Q: A lone tryptophan sits on a helix of our target, the P27 family phage terminase small subunit from Prevotella, or possibly one domain of it.

The target reads: MNDLNNKVKKKCKALIKLLQSQNKYTPDLSIQIGILAQLWVKTDSLGQEILSDEHQSVIAEVSREGNPRYGINPLDSLYLMYIDKLQTAIRASGMNTDSKSTIATEDQLNAFMNAIKDD

The starting minibinder, of 66 residues, reads: MSILEKIKKFGKDNIQAAKLYLEIKKAKYTKDPKKKKKLLAYIRKQLKKFGFSDKEIEEFIDELSQ

Backbone model:
């Protein structure tokens, strides 16, 4: 069995259990849960690569004029985008621990990640 | 262990720490004073949330500002 598919299934089960514990689960959320689980697994995979000792966050580029310059590794930008989408999806699904929806989504993501950490 | 190394370790199990690690690396190479100032403000805020003392944070920010 593909390890990626098993990771997605584990995240789906954890998300369903969380929503059920909050009385928020309905079968209509199945697609959203699947997307969130896949996004989460992809985000974790990117994080492992980006945190490796071999990863370079700043890379050399050549401009259209042929001049050298430095830019941000596209993987870093993609990872930051995945984090933003994950935070948005968690808030949109109502899985945050506080009903007061505010701009402080980074605190909500940390709290969510701690609350569903698998024992 | 340095703040950067601690944040990298936290990042393996905490997605916000991984984001913070990338923002710190980005700040080291950011030349634009306005962009760098914004990054340093974000880094300061996040380090406080992770429980570092104000003294530790300001020393680290001073190093990044060089």
């Amino acid at each position: 069995m593909n390890d990626l598919n098993n990771k997605v299934k584990k995240k789906c089960k954890a998300l369903i259990k969380l929503l059920q514990s909050q009385n928020k689960y309905t079968p209509d959320l199945s697609i959203q849960i699947g997307i969130l689980a896949q996004l989460w697994v992809k985000t974790d995979s990117l994080g492992q690569e980006i945190l490796s000792d071999e990863h370079q966050s700043v890379i050399a580029e050549v401009s259209r004029e042929g001049n050298p310059r430095y830019g941000i590794n596209p993987l870093d930008s993609l990872y930051l985008m995945y984090i933003d989408k994950l935070q948005t999806a968690i808030r949109a699904s109502g899985m945050n621990t506080d009903s007061k929806s505010t701009i402080a989504t980074e605190d909500q993501l940390n709290a969510f990640m701690n609350a569903i950490k698998d024992d | 262990m340095s703040i950067l190394e601690k944040i990298k370790k936290f990042g393996k199990d905490n997605i916000q720490a991984a984001k913070l690690y990338l923002e710190i690396k980005k700040a080291k190479y950011t030349k634009d004073p306005k962009k760098k100032k914004k990054l340093l403000a974000y880094i300061r805020k996040q380090l406080k949330k992770f429980g570092f003392s104000d003294k530790e944070i300001e020393e680290f920010i001073d190093e990044l500002s060089q």

What can we learn by replacing the binder's residues?

A: Every structure and change in binding here is predicted, not measured. Each trial modifies the incumbent, the best design so far. Initially that is the starting design, which has no reliably modelled placement on the target.

Q: Is Leu22Phe, in the binder's second helix, predicted to be deleterious to binding?

A: Yes, deleterious. Neither version docks reliably, so contacts cannot explain why.

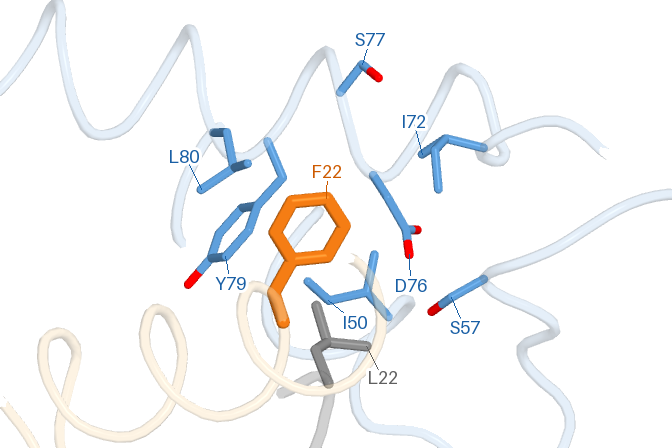
Leu22Phe near target Asp76, Tyr79 and Leu80, with old side chains gray, new ones orange and target residues blue. Here and below, any dashes link polar atoms that lie close in one sampled model; the text follows the consensus of the predictions, so the two can differ.

Q: Is Glu23Gln/Lys45Arg, in the second and third helices, expected to bind worse?

A: No, about equally. Removing one negative charge and exchanging a positive one leaves the placement unresolved.

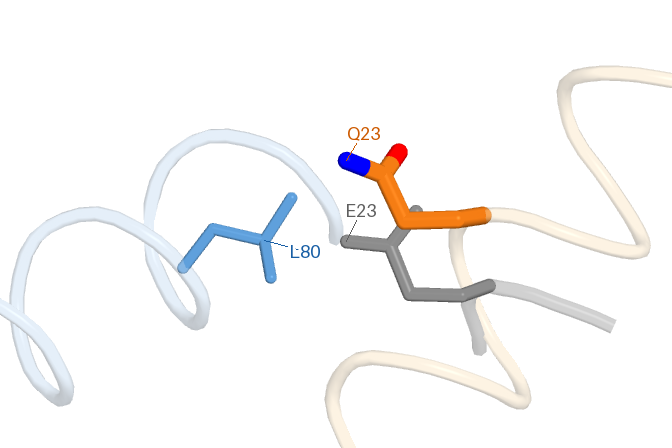
Glu23Gln beside target Leu80.

Q: Does Lys12Phe, in the first helix, retain less predicted affinity than the incumbent?

A: No, roughly the same. Trading a charge for an aromatic ring establishes no dependable contact.

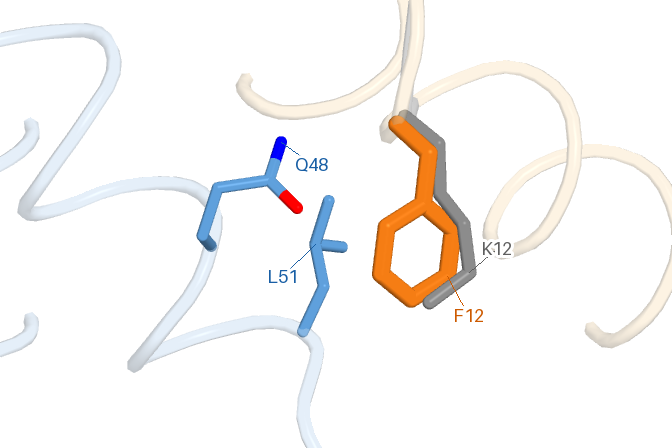
Lys12Phe near target Gln48 and Leu51.

Q: Does modelled binding get worse or better with Ala18Ile/Tyr21Asp, both in the second helix?

A: Worse, most likely. One adds bulk and the other swaps a ring for a charge, but without a trustworthy complex neither can be blamed.

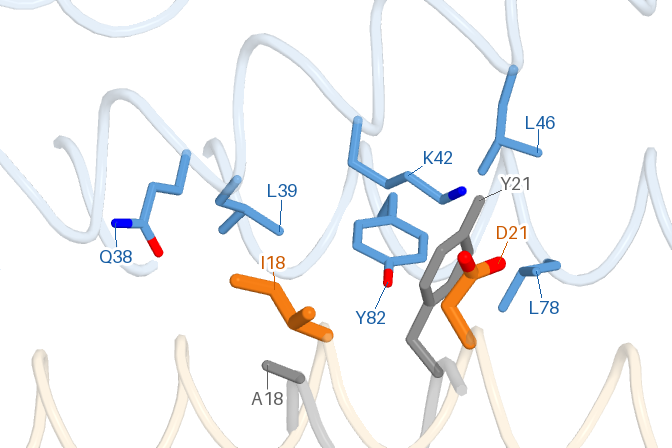
Ala18Ile/Tyr21Asp near target Leu39, Lys42 and Tyr82, with the old binder superimposed on the new pose.

Q: Tell me plainly whether Gln16Ser/Leu22Phe, on that same helix, helps or harms predicted binding.

A: It harms, and docking stays uncertain. Phe22 is also unfavorable alone, so this says little about Ser16.

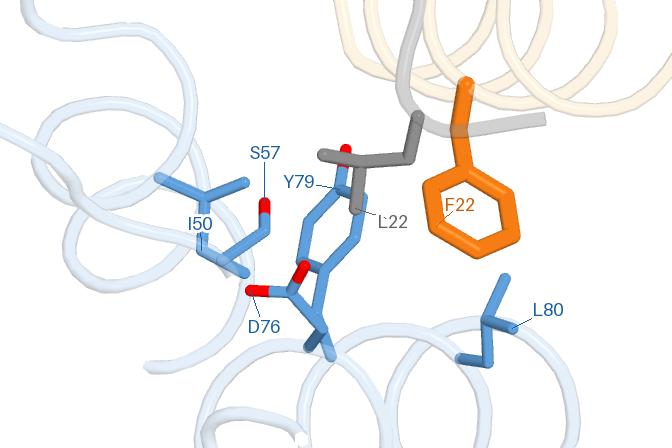
Leu22Phe near target Ile50, Tyr79 and Leu80.

Q: Can Asp13Glu/Leu22Tyr, spanning the first two helices, be regarded as beneficial?

A: No, it is computed to be detrimental, again without a settled placement. Position 22 may dislike aromatic rings, though Glu13 could contribute.

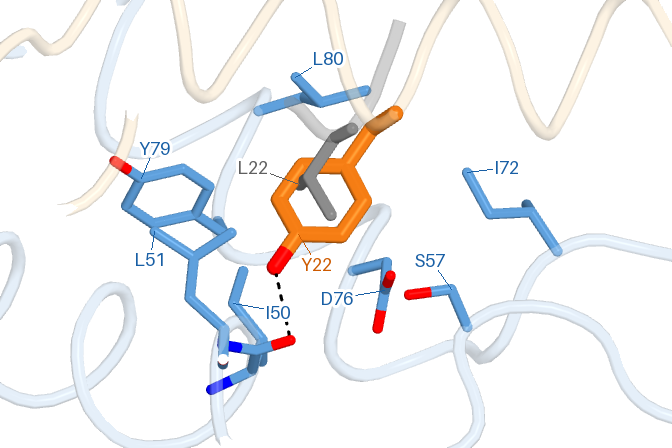
Leu22Tyr near target Ile50, Ile72 and Tyr79.

Q: Is Asp13Asn/Lys19Tyr, in those same helices, deleterious?

A: Yes, according to the prediction. Two charges disappear together, with no credible interface to show which matters.

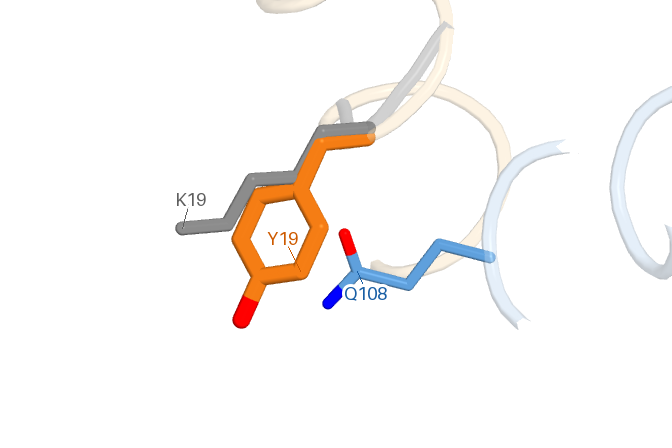
Lys19Tyr near target Gln108, with the old binder superimposed on the new pose.

Q: Is Lys49Arg, in the third helix, expected to bind worse?

A: No, about equally. The charge is conserved and the placement remains unclear, so the starting design is still the incumbent.

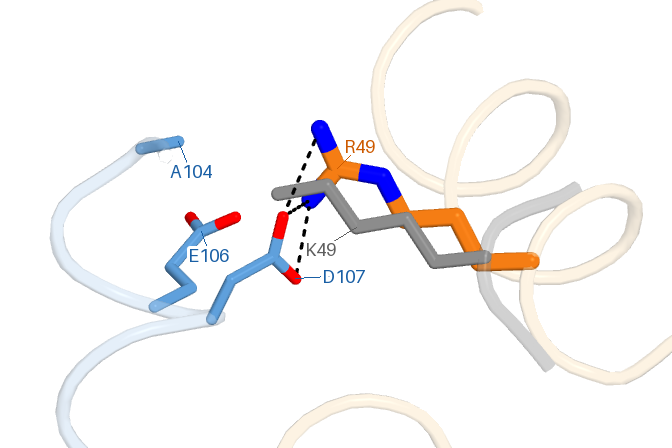
Lys49Arg near target Glu106 and Asp107.

Q: Neither Leu22 nor Glu23 has established contacts. Does Leu22Val/Glu23Gln retain less predicted affinity?

A: No, it holds more and becomes the incumbent, with a well-defined complex. Val22 nestles against target Asp76, Tyr79 and Leu80, and Gln23 against Leu80. A compact side chain may fit where leucine and rings do not. Gln23 brings no gain when paired with Arg45, which points toward valine without isolating it.

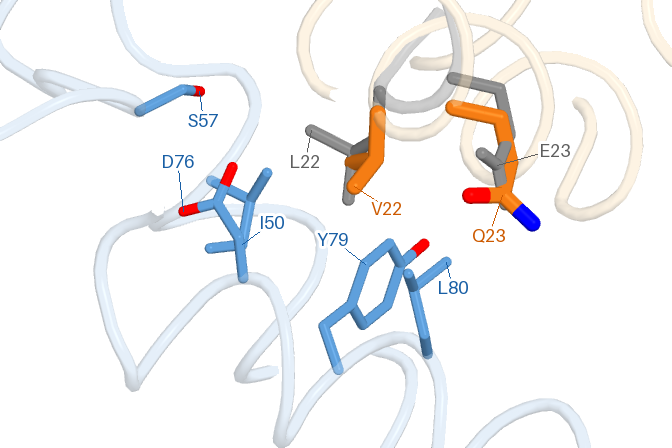
Leu22Val/Glu23Gln near target Asp76, Tyr79 and Leu80.

Q: The binder's Lys31, in a loop, has no persistent target contact. Does modelled binding get worse or better with Lys31Arg?

A: Most likely neither. Arginine finds no lasting partner either, so the incumbent stays.

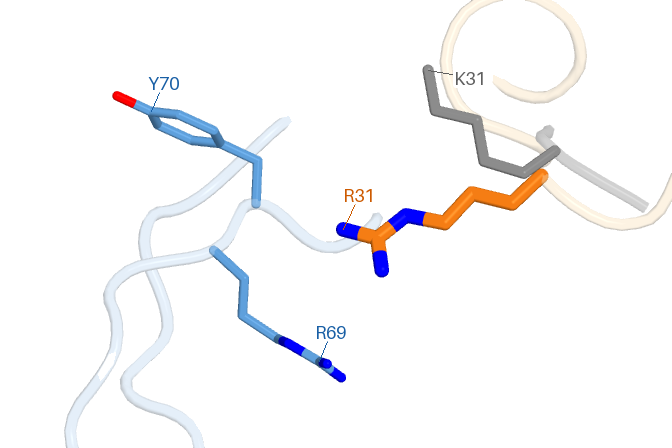
Lys31Arg near target Arg69 and Tyr70.

Q: In the second helix, Gln16 rests on target Asn110 and Tyr29 on target Val58. Does Gln16Ser/Tyr29Val help or harm?

A: It helps predicted binding, and both carry forward. Ser16 hydrogen-bonds to the backbone of target Glu106, while Val29 meets target Val58, Tyr70 and Gly71. The binder's Ile15 gains contacts with target Leu109 and Asn110, and its Lys19 with Glu106, although its Lys26 eases off target Ile72. Smaller side chains may let the helix settle closer, but the credit cannot be divided.

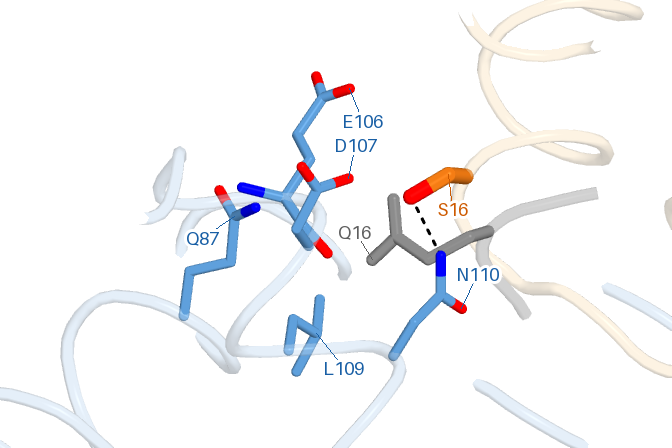
Gln16Ser near target Glu106 and Asn110.

Q: Lys19 lies against target Ile83 and Glu106, forming salt bridges with Asp84 and Glu106. Lys26 only grazes target Ile72. Can Lys19Glu/Lys26Ala be regarded as beneficial?

A: No, it is predicted to be detrimental. Glu19 keeps only Ile83, and Ala26 still grazes Ile72. The binder's Ser16 and Tyr42 also lose their hydrogen bonds to Glu106. Putting a negative charge beside two target acids is the likely cause, though it is not tested alone.

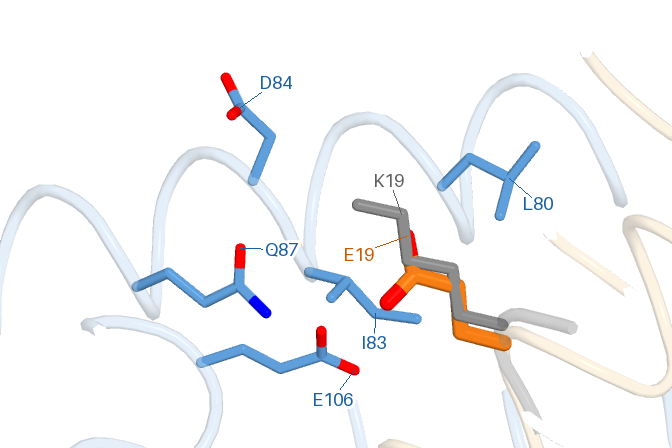
Lys19Glu near target Ile83, Asp84 and Glu106.

Q: Asp13 forms a salt bridge with target Lys117, and Val29 touches target Val58, Tyr70 and Gly71. Is Asp13Asn/Val29Phe deleterious?

A: Yes, in the prediction. Neutral Asn13 has no stable partner, Phe29 keeps only Val58, and the binder's Ser16 loses its hydrogen bond. Like the original tyrosine, phenylalanine may be too bulky to sit against these strands, but the lost charge could matter too.

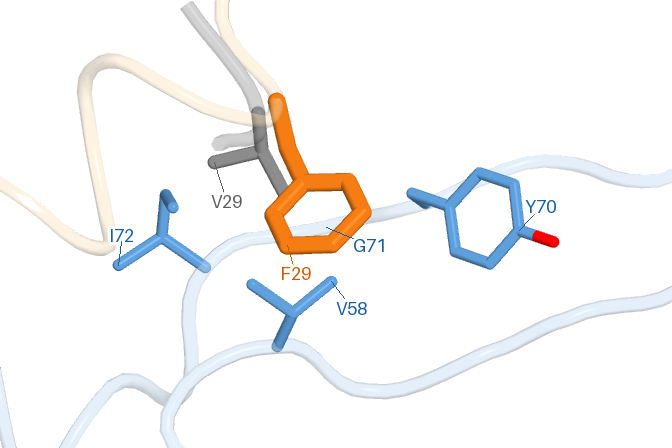
Val29Phe near target Val58, Tyr70 and Gly71.

Q: Lys25, in the second helix, leans on target Ser57. Is Lys25Ser expected to bind worse?

A: No, better, and it becomes the incumbent. Ser25 only brushes target Ser57, Val58 and Ile72, and the binder's Lys19 loses its bridge to Asp84. The contacts do not explain the gain; relief of crowding is one possibility.

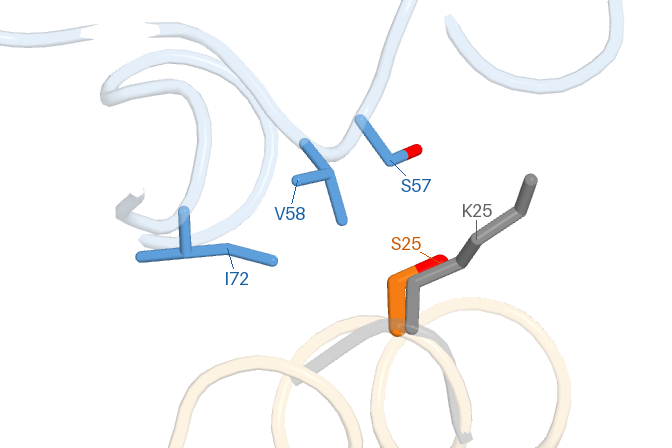
Lys25Ser near target Ser57, Val58 and Ile72.

Q: Ile15 touches target Ile83, Leu109 and Met113, and its backbone hydrogen-bonds to Asn110. Ala18 touches target Tyr79. Does Ile15Met/Ala18Val retain less predicted affinity?

A: No, it holds more, and both are kept. Met15 reaches target Trp40, Thr43, Asp44, Ile83, Leu86 and Met113, its backbone now bonding to Tyr79. Val18 meets target Gly47, Leu51 and Tyr79. Flexible methionine and a larger neighbor plausibly fill this largely hydrophobic surface better, though neither is tested separately.

The binder's Lys8 and Gly11 also gain hydrogen bonds to target Leu51 and Gln48, respectively. Its Ser16 trades the Glu106 bond for contact with Asn110, and its Val22 leaves Tyr79.

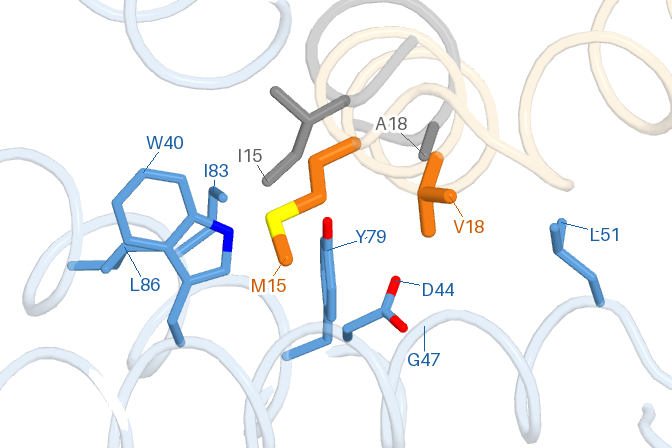
Ile15Met/Ala18Val near target Trp40, Leu51, Tyr79 and Ile83.

Q: Asn14, in the loop before the second helix, just skims target Asn114. Does modelled binding get worse or better with Asn14Phe?

A: Much worse, most likely, and the complex is no longer reliably defined. So light a contact cannot explain that. Asparagine may support the turn between helices, or the ring may crowd the target.

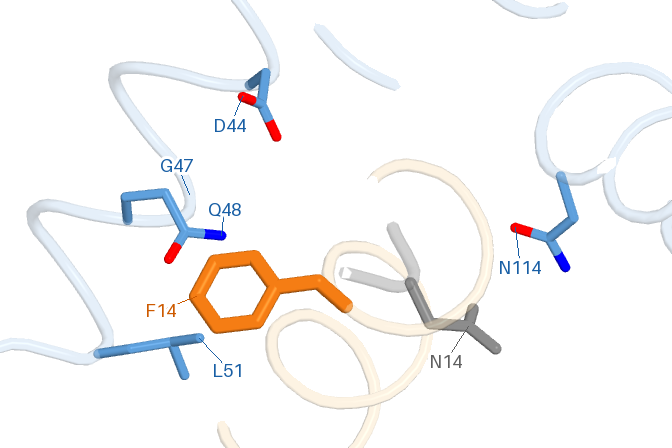
Asn14Phe near target Gln48 and Asn114, with the variant superimposed on the earlier design's pose.

Q: Tyr42, in the third helix, touches and hydrogen-bonds to target Glu106, while Asn14 skims Asn114. Does Asn14Phe/Tyr42Trp help or harm?

A: It greatly harms predicted binding, again leaving no reliable placement. Phe14 alone does that, so Trp42 offers no rescue and its own effect is unknown.

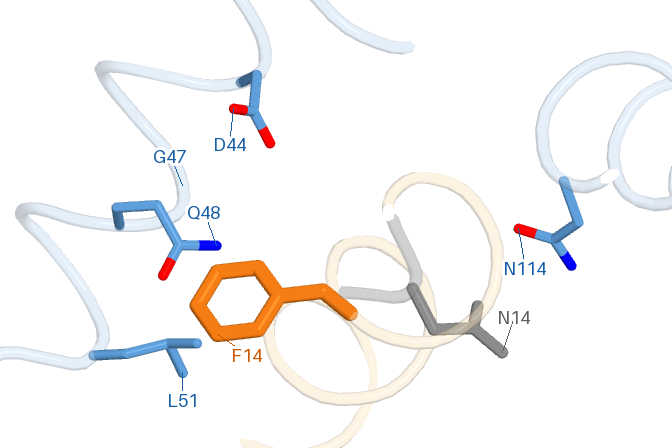
Asn14Phe near target Asp44 and Asn114, with the variant superimposed on the earlier design's pose.

Q: Which design comes out best overall?

A: The one carrying Ile15Met/Gln16Ser/Ala18Val/Leu22Val/Glu23Gln/Lys25Ser/Tyr29Val, all in the second helix. It is predicted to bind far better than the start, with a confidently modelled interface.

It reads: MSILEKIKKFGKDNMSAVKLYVQISKAKVTKDPKKKKKLLAYIRKQLKKFGFSDKEIEEFIDELSQ

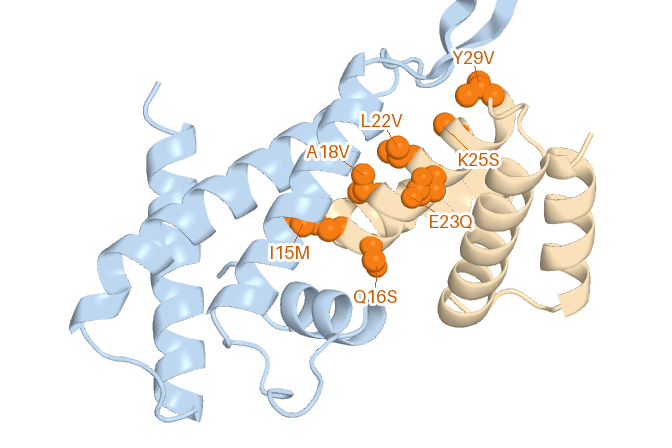
The final complex, with the target pale blue, the binder pale orange and side chains differing from the start as orange spheres.

Q: What does this target want from a binder?

A: The predictions favor a helix with flexible, hydrophobic Met15 reaching toward target Trp40, Ile83 and Met113. Compact valines follow: Val18 against target Leu51 and Tyr79, Val22 against Ile50 and Leu80, and Val29 against the strands. The binder's Tyr21 covers target Ile50 and Leu51, its Gln23 rests on Leu80, and small serines suit positions 16 and 25.

Around that core, they favor complementary polar groups: the binder's Lys8, Lys19 and Lys49 pair with target Asp53, Glu106 and Asp107, respectively, and its Tyr42 hydrogen-bonds to Glu106.

They disfavor phenylalanine at binder position 22 and especially at 14. With less certainty, since these replacements come in pairs, they also argue against tyrosine at 22, rings at 29, a negative charge at 19 and giving up Asp13.